# Antibody contacts on a phage tail fiber protein

A single lysine supplies the only positive charge in this site, a patch of loops otherwise made of glutamates, small residues and other uncharged side chains. The target is a phage tail fiber protein from Bacillaceae, possibly just one domain of it, and the binder is an antibody Fv. All structures and effects here are a structural model's predictions, plausible but unverified.

Target sequence: MAMTDYLENKVLNAIFKGETYTGPSKFYLTLFTAGPDDTGGGTEVSDSAYVRQEIIFSDIMDGTVSNTNAIEFAPAAVNYGVITHIGIYDSQTGGNLLFYKQLAVPIVAGQSVGVSVQTGELTVSLD

Starting binder: VH: EVQLVESGGGLVQPGGSLRLSCAASGFDIRYEAIHWVRQAPGKGLEWVAGIRALVKETYYADSVKGRFTISADTSKNTAYLQMNSLRAEDTAVYYCARSLLSLYSKMDYWGQGTLVTVSS VL: DIQMTQSPSSLSASVGDRVTITCRASQDVINYLAWYQQKPGKAPKLLISWAASLESGVPSRFSGSGSGTDFTLTISSLQPEDFATYYCQQYFSTLYTFGQGTKVEIK

Predicted starting complex, target first:
């Protein structure tokens, strides 16, 4: 996954400028129909059934974390659209985009179609 | 195969205490949420408490808050319900049930229940 | 708390009948609604999740519909094994609540 400028600047300031970065207490998986970039942005899903879903990460092993929880988005009430990207936010609403990734295969999520992520399928690595 | 087996039910006097156990097999309770749901004789289902053991979060219905404590021993793959200050209206069959660890989840597997009777 | 109200409390029906059970939430739960079947002396069994998604192994005569505050469970052709009590449950809140139940009896 790609790190955003927001998080990169926090990390670089902590390493090279002696600033403190306090990580979020909770993390949320988000779905996009048009991609964010390093500055954030993109088009997040806006269907009434869509709620950002909590990610509970594993212990860190060799610079890698993965989701310990199976993640299940509600089936779309109307249409999630064509999901091209996923992201990790530090809040259920609003907040800051920390990581994002373009999906290798977009997910078409029309009415009554849900999105799920099995335990261990979402991985974030540094280096 | 996923299984949940409740134990520890019995007869207890009002004001007394009892500890229920929910032994899980076929999955690791660190990665799923465990709930207690009770059913008074001839009545409907009432959710009582839930635990997300991995993140150490517990939830209680107002009717039991302050009297009941849900906990887990992940090394034994077992959840518990400590029931204190028991009242006649706590008489019920107590089921444990599983849901996804994430919030906003339905209960996909249930145990067979253990009967708690609070009576003089 | 989100209150769940089922109607009717009980009904009598014959094998082959179409049975409809309703569930009303006190506030919008979107599609975060499950239906359970419970036979006497047994634990509840999950039938339907997300208001309309049939769980694996559940017969196709069961269907769910609705969103927001009003939900319906339908049994298109009642079978002898379907005489049970049915519960709706919302999971839009971490304080989960069930409806009062609907008992389906043999006429």

H: and L: mark the binder's heavy and light chains; unprefixed residues belong to the target. Numbering is sequential along each chain. Every round starts from the incumbent, the best design so far, and only improvements carry forward.

## The rim and the Glu72 face

Round 1 makes H:p.Leu54Ser in CDR-H2, where the leucine rests against Ile56. Once it is introduced, the binder is predicted to be neither tighter nor weaker. Serine only grazes Ile56, the neighboring H:Val55 loses that contact, and H:Ser102 loses its hydrogen bond to Asn69. These contacts do not explain the tie, though it suggests the leucine is dispensable.

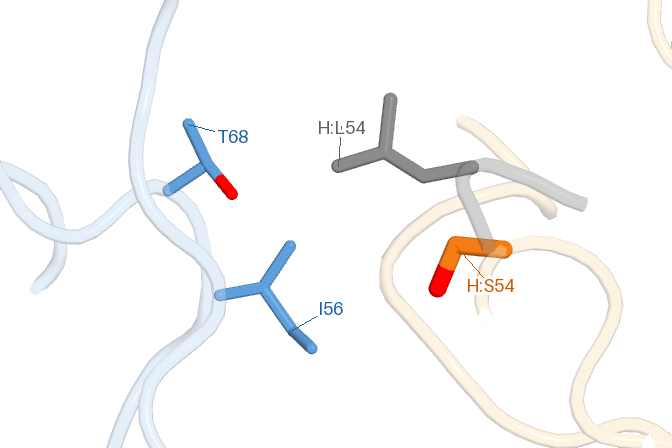
H:p.Leu54Ser near Ile56 and Thr68, with the old side chain gray, the new one orange and target residues blue. The close-ups each come from a single predicted structure, whose polar contacts are dashed; the text counts only contacts that most of the models share.

Round 2 pairs H:p.Leu100Lys with L:p.Trp50Tyr. The CDR-H3 leucine leans on Glu72, while the CDR-L2 tryptophan hydrogen-bonds to Glu72 and covers it, Ala74 and Pro75. The pair may leave the binder about as potent as the incumbent. Lysine finds no stable partner, and tyrosine keeps the packing without the hydrogen bond. Aromatic coverage may be enough here.

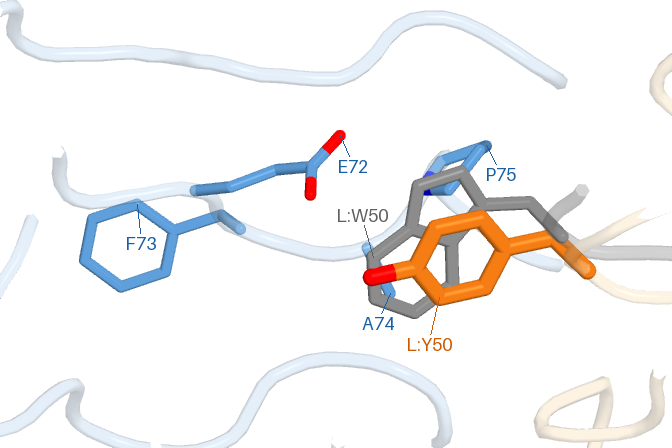
L:p.Trp50Tyr beside Glu72, Phe73, Ala74 and Pro75.

Round 3 tries L:p.Tyr32Phe in CDR-L1, where tyrosine hydrogen-bonds to the Ala49 backbone and lies against Ala74. With it, the binder likely ranks below the incumbent. Phenylalanine keeps the Ala74 contact but lacks the hydroxyl, so the missing backbone bond is the probable cost.

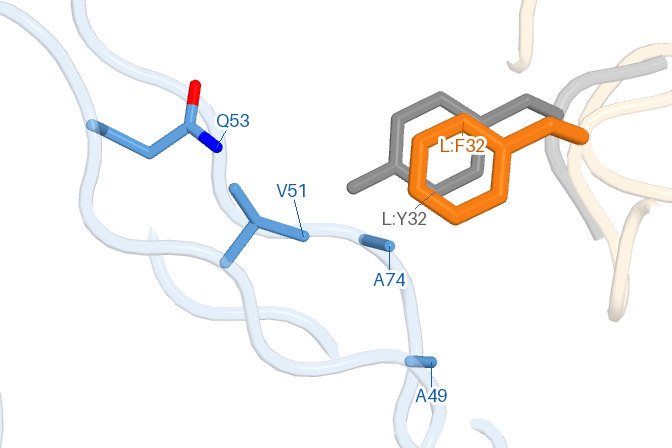
L:p.Tyr32Phe among Ala49, Val51, Gln53 and Ala74.

Round 4 makes H:p.Tyr31Lys, replacing a CDR-H1 ring that sits against Thr68. For predicted binding, this is inconsequential. Lysine only brushes Thr68, suggesting that the ring contributes little.

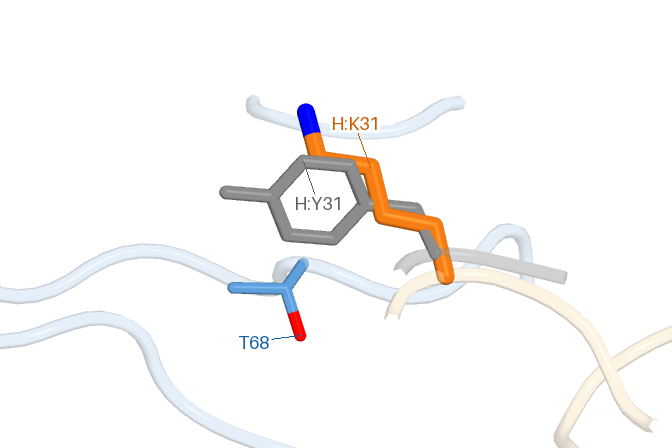
H:p.Tyr31Lys next to Thr68.

## CDR-H3 and the light-chain edge

Round 5 introduces H:p.Ser102Asn, where serine hydrogen-bonds to Asn69 and the Ala70 backbone. The computed call is favorable, and this becomes the incumbent. Asparagine gives up Ala70 but keeps Asn69, adds hydrogen bonds to Gln53 and the Glu54 backbone, and nestles against Glu54. Its longer amide, both donor and acceptor, probably bridges the two target segments better than a hydroxyl can.

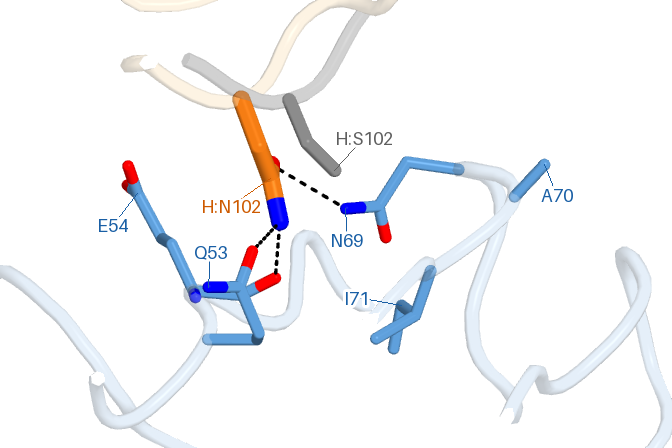
H:p.Ser102Asn among Gln53, Glu54, Asn69, Ala70 and Ile71.

Round 6 makes L:p.Ile30Ala, shortening a CDR-L1 side chain that contacts Ser48 and Ala49. Once it is in place, modelled binding is about the same. Alanine still reaches Ala49, while L:Trp50 stops packing against Glu72. The extra bulk of isoleucine seems unnecessary.

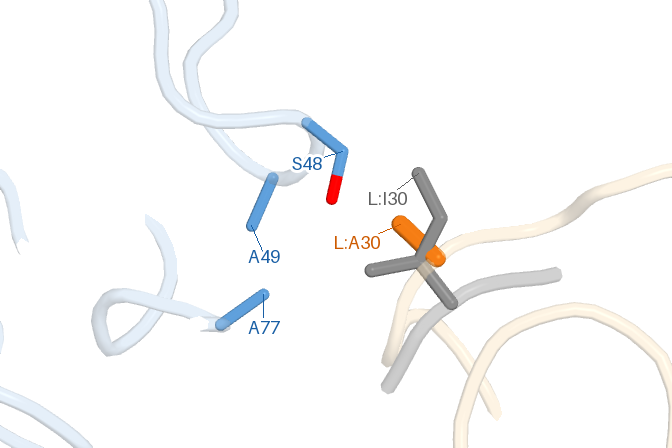
L:p.Ile30Ala near Ser48, Ala49 and Ala77.

Round 7 combines H:p.Leu101Ile with L:p.Ser53Ile. In the incumbent, the leucine contacts Ile56 and the CDR-L2 serine has no lasting partner. Together they may render the binder more potent, and both carry forward. H:Ile101 meets Asn69 as well as Ile56, and L:Ile53 skims Pro75. A better-fitting branch or extra nonpolar surface could be responsible, but neither substitution is tested alone.

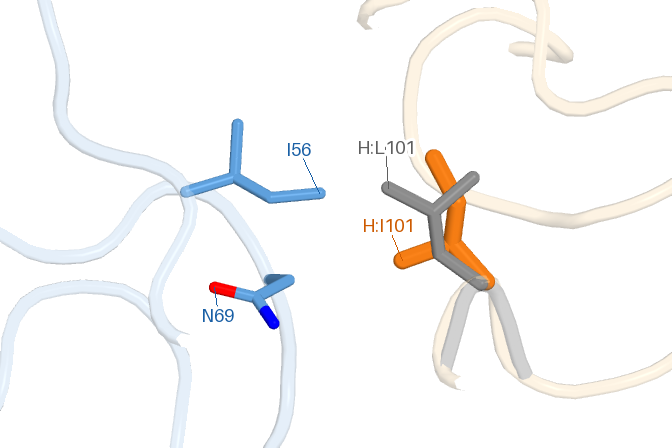
H:p.Leu101Ile beside Ile56 and Asn69.

## Opposite Lys26

Round 8 makes H:p.Glu57Arg in CDR-H2, where glutamate forms a salt bridge with Lys26. The binder likely ranks far below the incumbent. The model cannot place the complex reliably, so new contacts are unknown. Presumably, trading an attraction for two facing positive charges is costly.

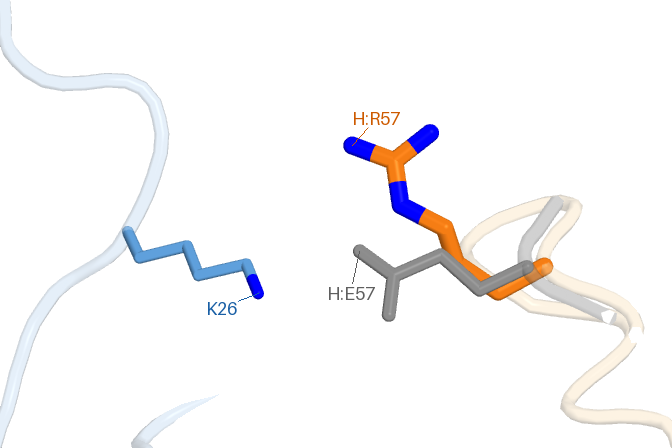
H:p.Glu57Arg with Lys26.

Round 9 replaces the same salt-bridging glutamate through H:p.Glu57Pro. For binding, this is predicted to be very harmful. Proline makes no consistent target contact, H:Leu54 leaves Ile56, and H:Tyr104 picks up Val51. Proline may also distort the loop, but the lost salt bridge is the explanation that fits both replacements.

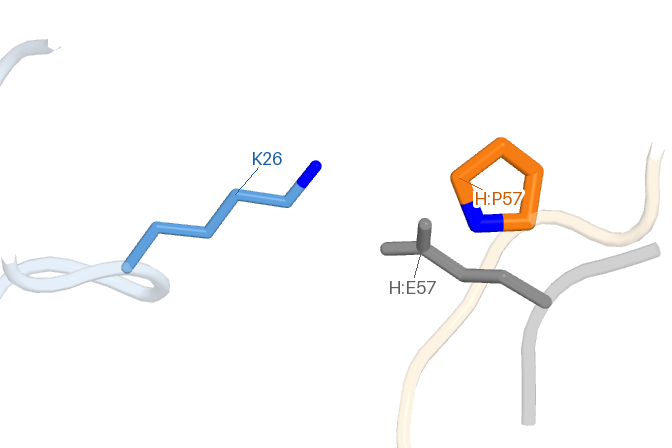
H:p.Glu57Pro with Lys26.

## The Pro75 backbone and the central loops

Round 10 tries L:p.Asn31Leu in CDR-L1, where asparagine hydrogen-bonds to the Pro75 backbone. The computed verdict is strongly unfavorable. Leucine cannot donate that bond and settles against Ala77. H:Ile101 also loses Asn69, and H:Asn102 loses its Gln53 bond and Glu54 packing. The light-chain asparagine may therefore help seat the whole Fv.

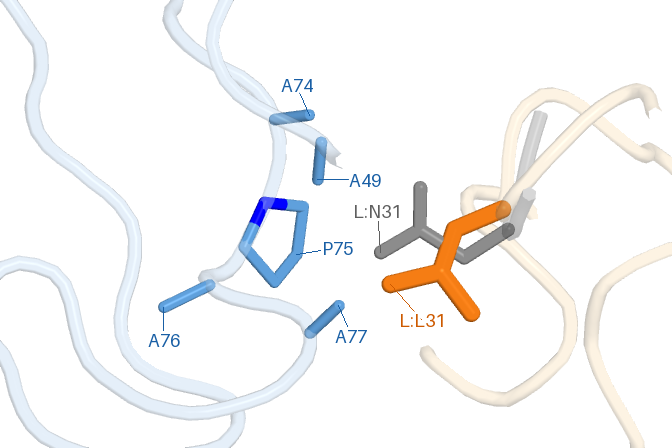
L:p.Asn31Leu near Ala49, Ala74, Pro75, Ala76 and Ala77.

Round 11 applies H:p.Ile101Leu and H:p.Asn102Ser, restoring the starting residues. The isoleucine contacts Ile56 and Asn69, and the asparagine links Gln53, Glu54 and Asn69. Once both are introduced, the binder is expected to be much weaker. Leucine keeps the same partners, but serine makes only glancing contact with Gln53 and Ala70. Given round 5, the lost amide probably explains at least part of the drop.

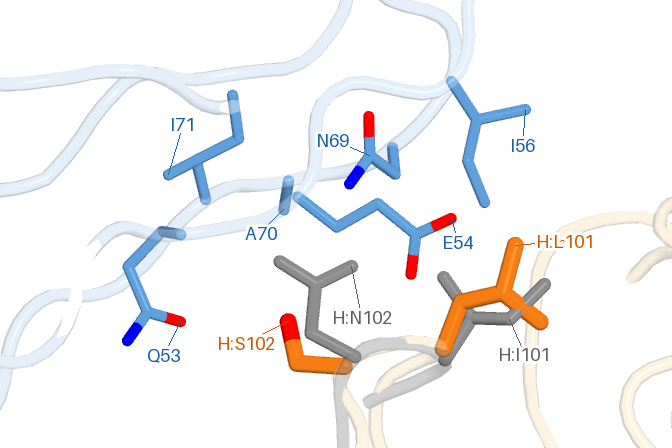
H:p.Ile101Leu and H:p.Asn102Ser amid Gln53, Glu54, Ile56, Asn69, Ala70 and Ile71.

Round 12 pairs H:p.Arg52Glu with H:p.Leu54Tyr in CDR-H2. The arginine forms a salt bridge with Glu54 while sitting close to the like-charged Lys26, and the leucine contacts Ile56. The pair may render the binder far less potent than the incumbent. Glutamate now pairs with Lys26 but faces Glu54, and tyrosine stays on Ile56.

Packing appears between H:Tyr31 and Ile56, H:Glu57 and Lys26, and H:Ile101 and Glu54, while H:Val55 loses Ile56 and H:Asn102 loses its Asn69 bond. Leaving Glu54 without its counter-charge could be the problem, as could the bulkier ring; this round cannot separate them.

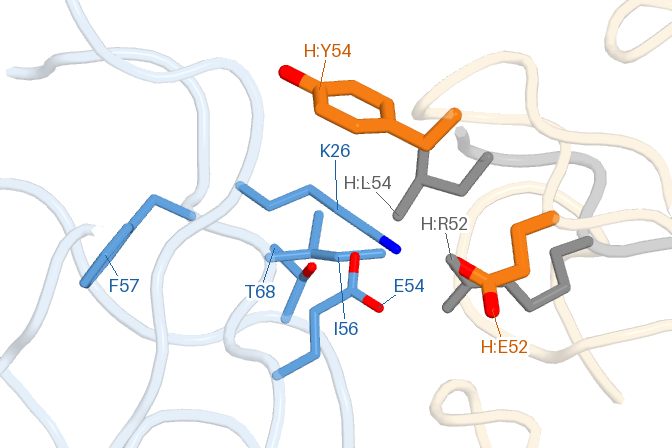
H:p.Arg52Glu and H:p.Leu54Tyr near Lys26, Glu54, Ile56, Phe57 and Thr68.

## Val51 and the surrounding loops

Round 13 makes L:p.Phe92Trp in CDR-L3, where phenylalanine has no persistent target contact. With it, the binder likely ranks above the incumbent and takes its place. Tryptophan reaches Val51, so the larger ring plausibly buries nonpolar surface that phenylalanine cannot reach.

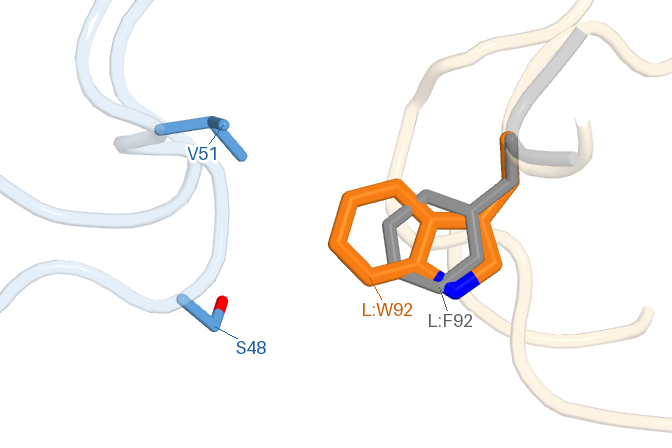
L:p.Phe92Trp beside Ser48 and Val51.

Round 14 combines H:p.Tyr31Asn with H:p.Asn102Ser, altering the Thr68 contact and the link to Gln53, Glu54 and Asn69. For modelled binding, the pair is harmful. H:Asn31 scarcely meets Thr68, and H:Ser102 only brushes Gln53. Since round 4 tolerates losing the tyrosine and round 5 favors asparagine over serine, H:Ser102 is the likelier cause.

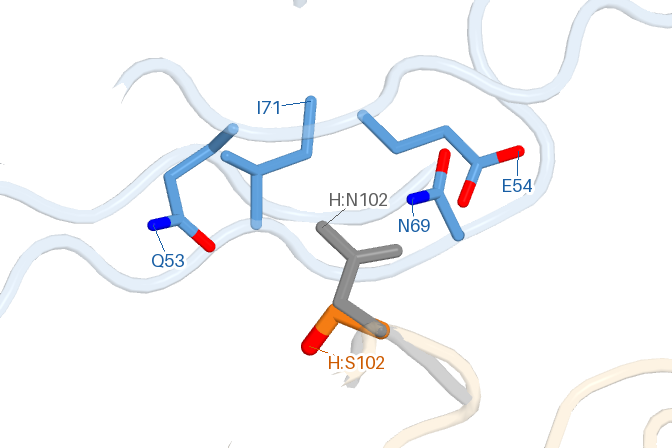
H:p.Asn102Ser near Gln53, Glu54, Asn69 and Ile71.

Round 15 pairs H:p.Leu100Arg with L:p.Ile30Leu, replacing side chains that rest on Glu72 and on Ser48 and Ala49, respectively. The predicted effect is strongly unfavorable. Arginine only grazes Glu72, with no salt bridge, and leucine only grazes Ser48. H:Asn102 trades its Gln53 and Glu54 contacts for a bond to the Ala70 backbone. Both positions tolerate other changes in earlier rounds, so these particular shapes may disturb the central network, though neither can be blamed alone.

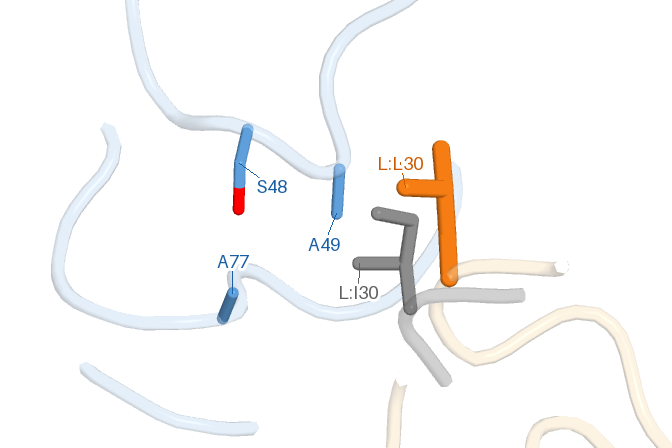
L:p.Ile30Leu near Ser48, Ala49 and Ala77.

## The whole interface

The overall best is the round 13 design, carrying H:p.Leu101Ile, H:p.Ser102Asn, L:p.Ser53Ile and L:p.Phe92Trp. It is predicted to bind far better than the start, with a confidently modelled interface.

Final binder: VH: EVQLVESGGGLVQPGGSLRLSCAASGFDIRYEAIHWVRQAPGKGLEWVAGIRALVKETYYADSVKGRFTISADTSKNTAYLQMNSLRAEDTAVYYCARSLINLYSKMDYWGQGTLVTVSS VL: DIQMTQSPSSLSASVGDRVTITCRASQDVINYLAWYQQKPGKAPKLLISWAAILESGVPSRFSGSGSGTDFTLTISSLQPEDFATYYCQQYWSTLYTFGQGTKVEIK

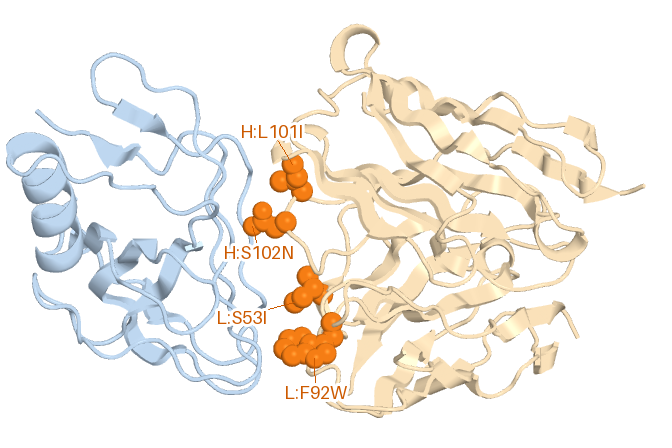
The final complex, with the target pale blue, the binder pale orange and side chains that differ from the start as orange spheres.

The predictions favor well-placed polar anchors: H:Glu57 opposite Lys26, the H:Asn102 amide between Gln53, Glu54 and Asn69, and hydrogen bonds from L:Asn31 and L:Tyr32 to the Pro75 and Ala49 backbones. They also favor the large L:Trp92 ring over Val51 and, as a pair, H:Ile101 and L:Ile53. The best design keeps H:Arg52 facing Glu54, H:Lys106 facing Glu72 and an aromatic L:Trp50 over Ala74 and Pro75, although none is tested alone.

H:Tyr31, H:Leu54 and L:Ile30 tolerate lysine, serine and alanine, respectively, but are not necessarily open to anything. Adding positive charge near Glu72 in place of H:Leu100 shows no predicted benefit in either pairing. Above all, the predictions argue against removing the acid from H:Glu57, shrinking H:Asn102 to serine, or replacing the light chain's backbone-binding groups with nonpolar ones.